# Shaping a nanobody against a Pseudonocardiaceae protein

The target is a putative secreted protein from Pseudonocardiaceae: MTTLRTALAVVLTSLALLAGANTAQAAINAPAVTDDYLFSKSLAQFSSIRSGSPYADQLDWSSDGCSWSPDNPFGFKFLPACHRHDFGYRNYKRQARFNETSRLRIDDNFKSDLYHQCAGNWACNRTADLYYEAVRKFGAS

The starting binder is a nanobody (VHH): QVQLQESGGGLVQPGGSLRLSCAASGTILSLNVNGWYRQAPGKERELVASIFPSGATVYAESVEGRFTISRDNVKNTLYLQMNSLKPEDTAMYYCRDYITKSWGQGTQVTVSS

A model of the two together, with the target as the first chain:
């Protein structure tokens, strides 16, 4: 009697824990949220949002850094811009919105982010121009 | 299979010169972004120089005017010409191809009096 009741309680407790662990996030308008994060947020705001990776079941937050170039060349803080650029590419691909027109828009936003990180430093701006060259040349694949 | 192999390191006195080579197979270096990194004992690996497909180059401030990155497209080889070497240039030097994300094994440069 006692052994059977204990076994049933363990099974019910395990099922309740599994049910609680399956809470899903609410569905979002993924294209609209993607575009807000890409084009309406500052790079600093984007980086703060990215640290929490909201809606991870619906948005792709993965990044390989500055894919075709060094991440933070010579101490210039380019990695956050590369994170946003990867976010744009990966989510536009996921949403079937990736084409040469949208790629250009994402790449132009990337250049703007890099210039912002440079704060007017001419050597940094020259390096940013080369990073833009790299994404234009290699990003279509 | 992409392979990068560095050579040309060695022991040199301050003010001397060395030319590092990075021979590549399985990729065409001139189509890619390539770079030289170095790592001194107890330090993080740092970017020294990069060369882009256009031929444009960028350098760390500490080596500007002393080091020159270049490629020989016929030999498919990346170079680093290092002049006016200083003790602080002592490090293991690595080449990288950013498109294939490949590293070489490294070549040691030691600058000592």

The site has a loop side, which includes target Trp68, Ser69, Pro70, Pro73 and Phe74, and a helical side, running from target Arg126 to Phe138. Residues are numbered sequentially along each chain, not by an antibody scheme.

The binder meets the helical side with CDR2. Its Phe52 lies against target Leu130 and Tyr131, its Pro53 against Lys137 and Phe138, and its Ala56 against Leu130, while its Ser54 hydrogen-bonds to Glu133. On the loop side, binder Leu47, Val58 and Ala60 gather around target Phe74. In CDR3, binder Tyr98 and Ile99 share target Trp68, and binder Lys101 forms a salt bridge with target Asp64.

All structures and binding effects described here are computed predictions, not measurements. Each trial makes one or more swaps in the parent, the best design so far.

## Trial 1: Phe52→Tyr/Val58→Phe

Phe52→Tyr/Val58→Phe is predicted to be strongly unfavorable for binding. In the parent, binder Phe52 rests on target Leu130 and Tyr131, and binder Val58 on target Phe74. The variant cannot be placed reliably on the target, so there are no new contacts to read. Both swaps add bulk to CDR2, which makes crowding plausible, but this trial cannot assign it to either. The parent stays.

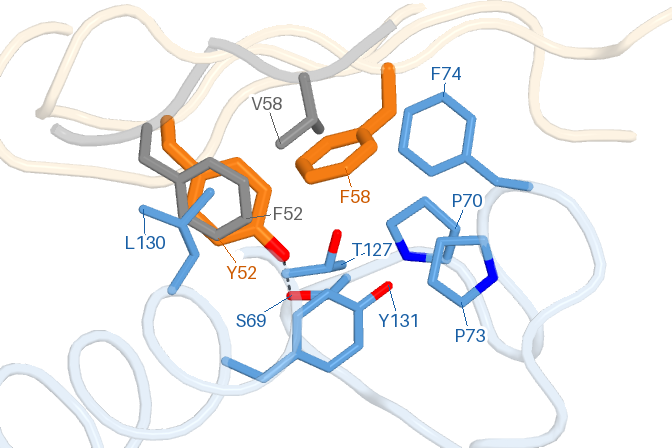
Phe52→Tyr/Val58→Phe, with old side chains in gray, new ones in orange and target residues, including Ser69, Phe74, Leu130 and Tyr131, in blue. Dashes in these pictures mark polar contacts in a single prediction; the text follows the consensus of the predictions, so the two can differ.

## Trial 2: Val58→Ile

With Val58→Ile, the predicted affinity for the target rises. Both side chains sit against target Phe74. Isoleucine keeps valine's branch near the backbone and adds a carbon, so it may fill the space beside the ring a little more fully without the bulk of phenylalanine. Ile58 is carried forward.

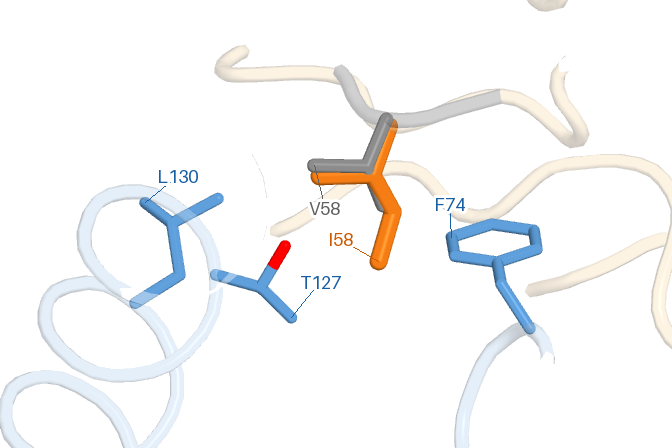
Val58→Ile with target Phe74, Thr127 and Leu130.

## Trial 3: Phe52→Tyr

Carrying Phe52→Tyr, the nanobody is expected to bind more strongly than the parent. The ring stays against target Leu130, exchanges target Tyr131 for Ala134, and now has a hydrogen bond to target Ser69. Nearby, binder Ser54 gains a backbone hydrogen bond to target Glu133.

Tyrosine probably suits this spot because its ring covers nonpolar helix surface while its hydroxyl can reach a polar partner in the loop. Since the swap helps here, the loss in trial 1 likely comes from binder Phe58 or from the combination. Tyr52 joins the parent.

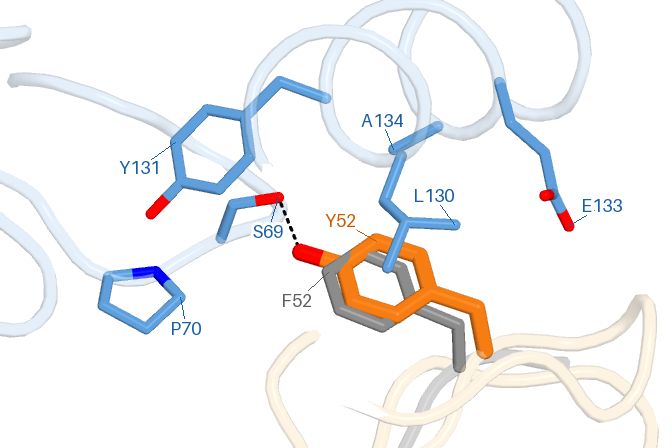
Phe52→Tyr with target Ser69, Leu130, Tyr131, Glu133 and Ala134.

## Trial 4: Ile99→Val

For Ile99→Val, the prediction is essentially no change from the parent. Binder Ile99 spans target Trp68 and Phe138, whereas the shorter valine keeps only Phe138. The reach from this position to the tryptophan therefore seems to add little. The parent keeps Ile99.

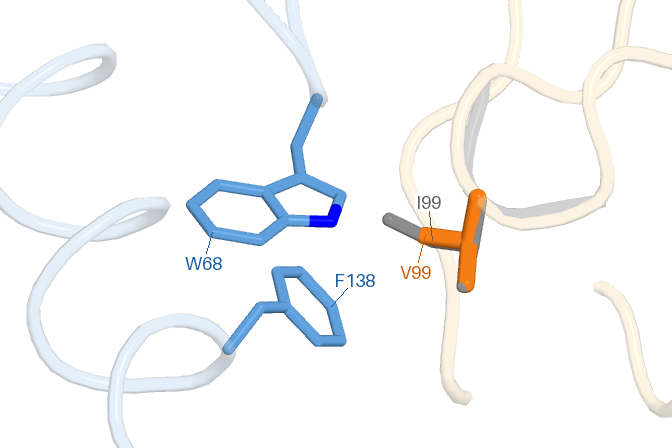
Ile99→Val with target Trp68 and Phe138.

## Trial 5: Asn32→Leu/Pro53→Leu

Relative to the parent, Asn32→Leu/Pro53→Leu is predicted to bind far worse. In CDR1, Leu32 settles against target Phe138, which asparagine only grazes. Binder Leu53, however, gives up proline's close fit to target Lys137 and Phe138 and merely brushes the latter. Binder Ser54 loses its backbone hydrogen bond to target Glu133, although binder Lys101 gains a bond to the backbone of target Asp64.

Proline restricts the backbone, so removing it may loosen CDR2, but the two swaps are not separated here. Neither is kept.

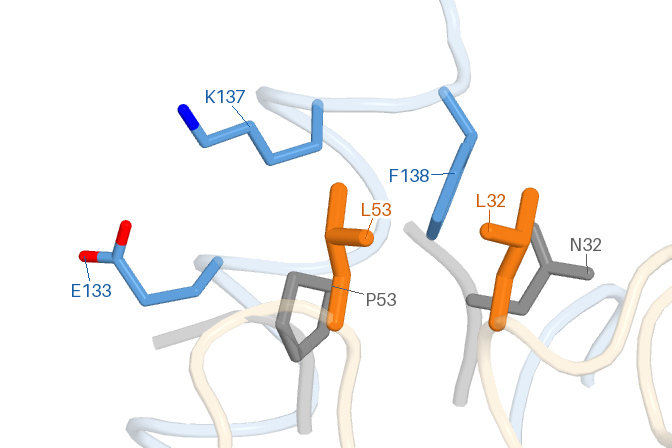
Asn32→Leu/Pro53→Leu with target Glu133, Lys137 and Phe138.

## Trial 6: Tyr52→Asn/Ile99→Trp

Tyr52→Asn/Ile99→Trp is computed to be highly unfavorable. In the parent, Tyr52 links target Ser69 to Leu130 and Ala134, and binder Ile99 touches target Trp68 and Phe138. No trustworthy arrangement emerges for the variant. Asparagine removes an aromatic surface, and tryptophan puts a large ring system beside the target's own, so either could be responsible. The parent is unchanged.

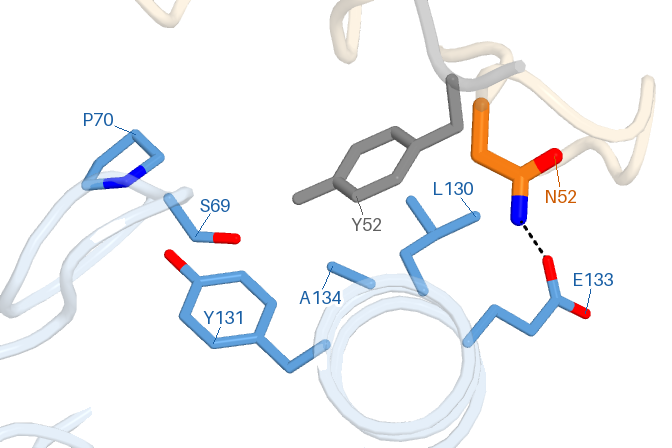
Tyr52→Asn with target Ser69, Leu130, Tyr131 and Ala134.

## Trial 7: Thr57→Leu/Ile58→Val

With Thr57→Leu/Ile58→Val, modelled affinity falls sharply. Binder Thr57 only skims target Leu130, while binder Ile58 in this parent contacts both target Phe74 and Leu130. The variant's position on the target is too uncertain to interpret. Valine undoes the swap of trial 2, and leucine removes a polar, β-branched residue that may support the local backbone, but their shares of the loss are unknown. Both are dropped.

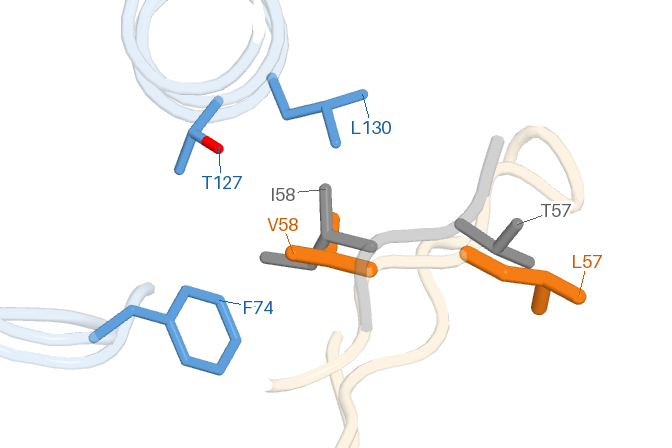
Thr57→Leu/Ile58→Val with target Phe74, Thr127 and Leu130.

## Trial 8: Ala56→Gly/Ile58→Val

Carrying Ala56→Gly/Ile58→Val, the design is predicted to be a stronger binder than the parent. Binder Ala56 presses on target Leu130, whereas glycine makes only glancing contact with it and with target Arg126. Binder Val58 retains target Phe74 and Leu130 and adds Thr127, and binder Tyr52 gains contact with target Tyr131.

Both residues shrink, yet the binder picks up new partners, which suggests that CDR2 seats more closely against the helix. The gain belongs to the pair, since neither swap is made alone in this parent. Both are carried forward, returning position 58 to its starting residue.

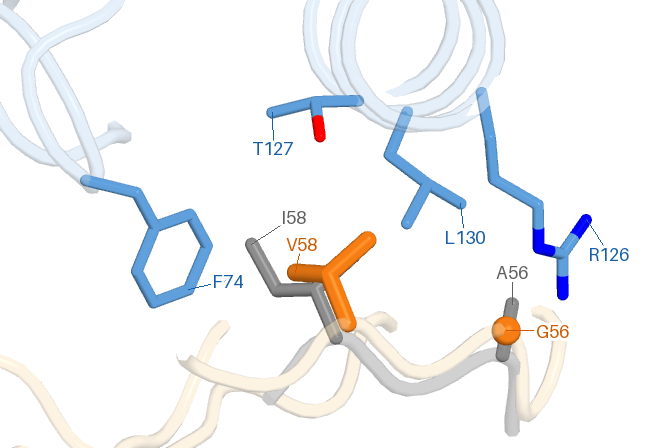
Ala56→Gly/Ile58→Val with target Phe74, Arg126, Thr127 and Leu130.

## Trial 9: Leu31→Ala/Gly56→Asp

For Leu31→Ala/Gly56→Asp, the prediction is a large regression from the parent. Binder position 31 stays at the fringe of target Lys137 and Phe138 with either residue. Binder Asp56 meets target Leu130 and brings its negative charge close to that of target Glu133. Meanwhile binder Tyr52 loses target Tyr131 and Ala134, and binder Val58 loses target Thr127. The contacts cast suspicion on aspartate, though a double swap cannot establish that. The parent stays.

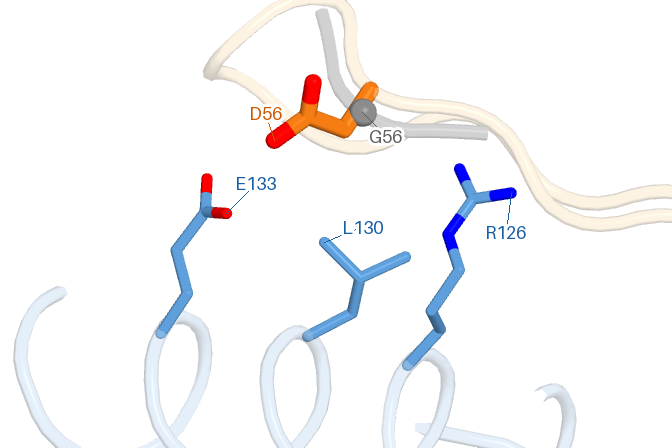
Gly56→Asp with target Arg126, Leu130 and Glu133.

## Trial 10: Gly56→Asp

Relative to the parent, Gly56→Asp alone is expected to bind far worse. Aspartate again lies against target Leu130 and near Glu133. Binder Ser54 loses a hydrogen bond to that glutamate, binder Tyr52 parts from target Tyr131, and binder Val58 from target Thr127.

This swap is thus enough for a large loss without any change at position 31. Charge repulsion and added bulk could both push CDR2 off the helix. Gly56 remains.

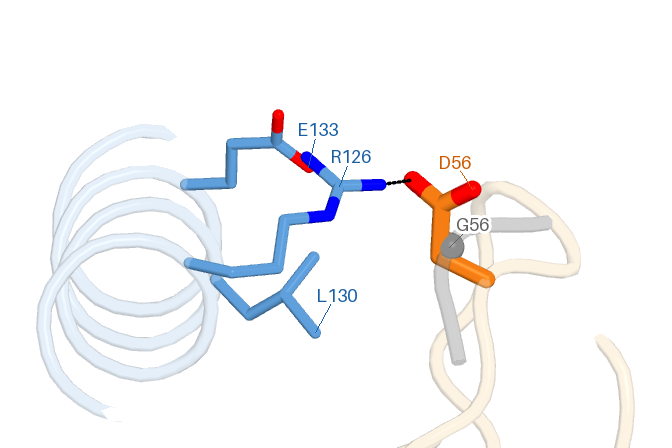
Gly56→Asp beside target Arg126, Leu130 and Glu133.

## Trial 11: Pro53→Ile/Tyr59→Phe

Pro53→Ile/Tyr59→Phe is modelled as very unfavorable. Binder Ile53 contacts target Lys137 and Phe138 just as proline does, and binder position 59 hardly reaches target Phe74 with or without its hydroxyl. The contacts do not explain the loss. As in trial 5, proline's backbone restraint is gone, but again another swap accompanies it. Neither swap is retained.

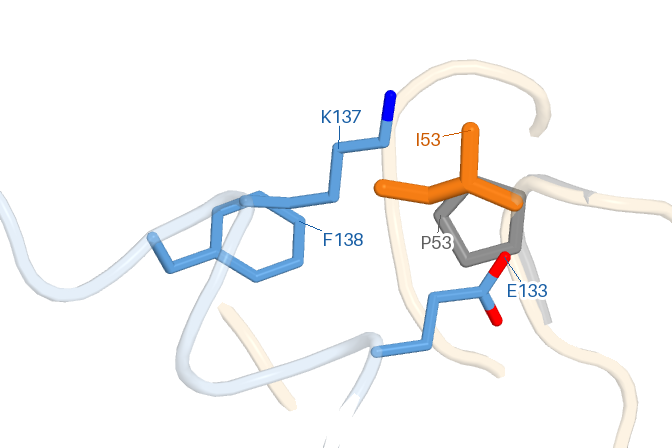
Pro53→Ile with target Glu133, Lys137 and Phe138.

## Trial 12: Tyr59→Val

With Tyr59→Val, predicted affinity stays about where it was. Both residues make only slight contact with target Phe74, so the binder's ring appears dispensable. Tolerance of this large change hints that the milder Tyr59→Phe is not the main problem in trial 11, although that remains an inference. The parent keeps Tyr59.

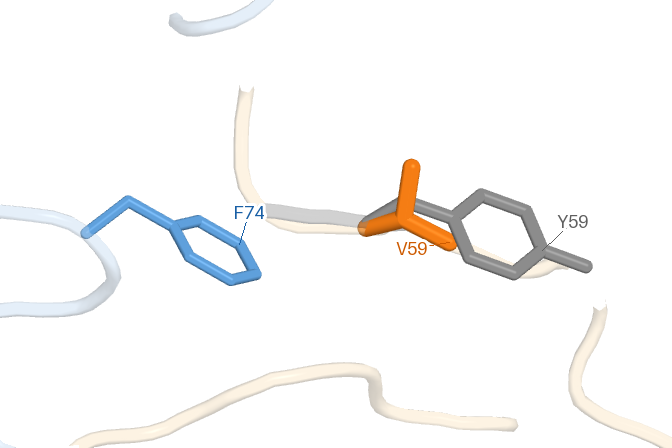
Tyr59→Val with target Phe74.

## Trial 13: Tyr98→Leu

Carrying Tyr98→Leu, the nanobody is predicted to be a much weaker binder than the parent. Tyrosine lies along target Trp68, Ser69 and Pro70. Leucine keeps the serine and proline but loses the tryptophan, and binder Tyr52 also loses target Tyr131. A broad, flat ring probably covers this loop in a way that a shorter, branched side chain cannot, even though leucine is hydrophobic. Tyr98 stays.

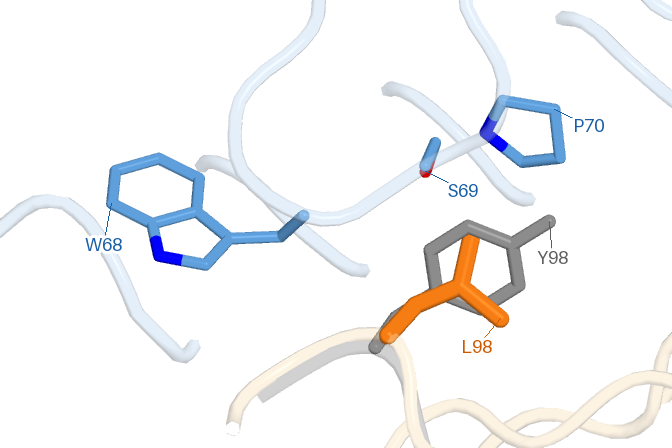
Tyr98→Leu with target Trp68, Ser69 and Pro70.

## Trial 14: Gly56→Leu

For Gly56→Leu, the computed result is a steep step back from the parent. Leucine rests on target Leu130, a reasonable hydrophobic pairing, and no loss of contacts elsewhere accounts for the outcome. Because leucine is uncharged, repulsion cannot be the only hazard at this position. Space may be tight, or the turn may need a backbone shape that glycine adopts most easily. The swap is discarded.

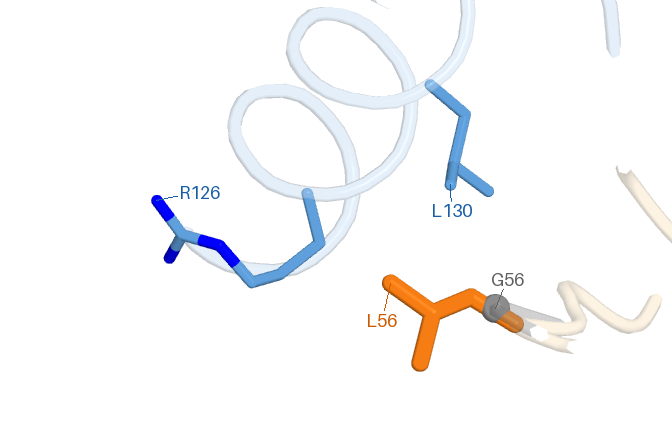
Gly56→Leu with target Arg126 and Leu130.

## Trial 15: Asn32→Met

Relative to the parent, Asn32→Met is predicted to bind much worse. Asparagine lightly touches target Phe138, methionine finds no consistent partner, and binder Tyr98 loses target Trp68. The effect may be indirect, with Asn32 helping to position CDR3. A residue can therefore matter even when it has little contact of its own. Asn32 is retained.

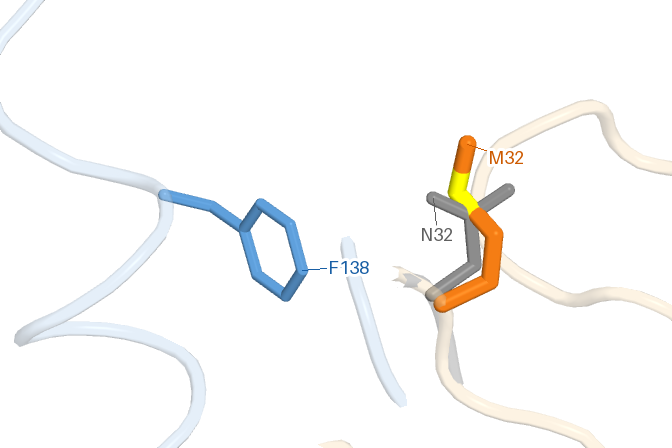
Asn32→Met with target Phe138.

## Trial 16: Tyr59→Val/Ile99→Leu

Tyr59→Val/Ile99→Leu is expected to be strongly unfavorable. In the parent, Tyr59 is marginal to target Phe74, while binder Ile99 lies against target Trp68 and Phe138. The variant yields no dependable complex to compare. Tyr59→Val alone is roughly neutral in trial 12, which points to Leu99 or to the combination. Leucine branches farther from the backbone than isoleucine and may fit less well. The parent stands.

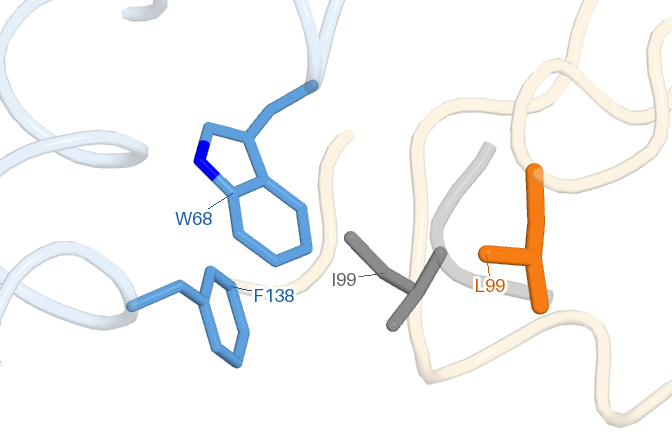
Ile99→Leu with target Trp68 and Phe138.

## Trial 17: Ile99→Val

With Ile99→Val, now in the parent bearing Gly56 and Val58, computed affinity is about unchanged. As in trial 4, valine keeps target Phe138 and lets go of Trp68. Valine and isoleucine are both β-branched, so shape may count for more than length here. Ile99 stays.

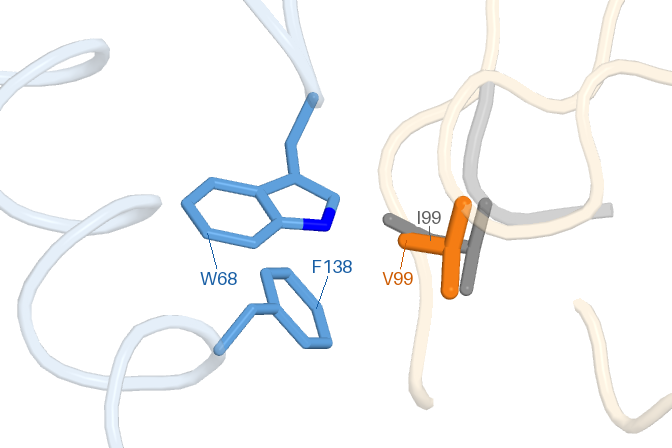
Ile99→Val beside target Trp68 and Phe138.

## Trial 18: Gly56→Lys

Carrying Gly56→Lys, the design is predicted to bind far more weakly than the parent. Lysine leans on target Leu130 and forms no salt bridge with target Glu133. Binder Tyr52 loses target Ala134, and binder Val58 loses target Thr127. Negative, neutral and positive side chains all fare badly in place of Gly56, so size or backbone shape is a likelier common cause than charge. The swap is not kept.

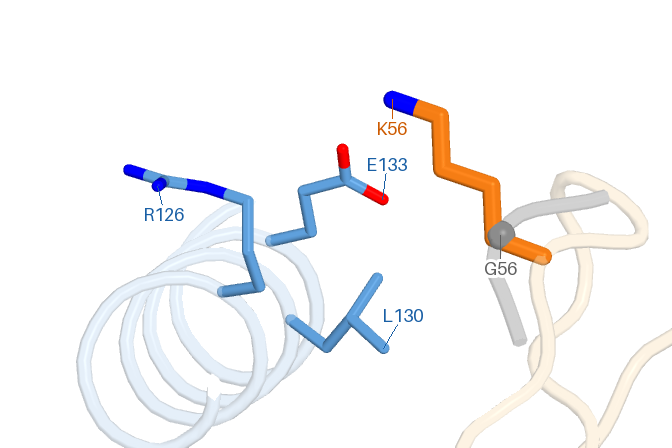
Gly56→Lys with target Arg126, Leu130 and Glu133.

## The final design

The best design overall comes from trial 8: QVQLQESGGGLVQPGGSLRLSCAASGTILSLNVNGWYRQAPGKERELVASIYPSGGTVYAESVEGRFTISRDNVKNTLYLQMNSLKPEDTAMYYCRDYITKSWGQGTQVTVSS

It differs from the start by Phe52→Tyr/Ala56→Gly and is predicted to bind far better, with moderate confidence in the modelled interface.

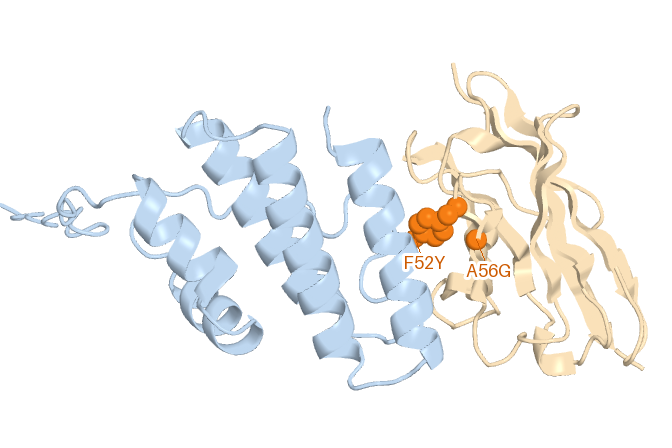
The whole final complex, with the target in pale blue, the binder in pale orange and the side chains that differ from the start as orange spheres.

## What this target wants from a binder

On the helical side, the predictions favor a compact CDR2. Binder position 52 does best with tyrosine, which covers target Leu130, Tyr131 and Ala134 and hydrogen-bonds to Ser69. Binder Ser54 supplies hydrogen bonds to target Glu133. Binder Pro53, against target Lys137 and Phe138, seems worth keeping, though it is only replaced in double swaps. The favored pairing at binder positions 56 and 58 is glycine with valine, the latter reaching target Phe74, Thr127 and Leu130. Isoleucine at 58 helps in the starting design, which has Ala56.

On the loop side, the predictions favor the ring of binder Tyr98 over target Trp68, Ser69 and Pro70, with isoleucine or valine at binder position 99 reaching across to target Phe138. Binder Leu47 and Ala60 cover target Phe74, and binder Lys101 ends up hydrogen-bonded to the backbone of target Ser67, but these three are never varied. Binder position 59 is peripheral and accepts valine on its own.

The predictions argue against larger side chains at binder position 56 whatever their charge, against leucine at 98, and against methionine in place of Asn32. With less certainty, since the evidence comes from double swaps, they also discourage asparagine at 52, leucine at 57, phenylalanine at 58, and leucine or tryptophan at 99.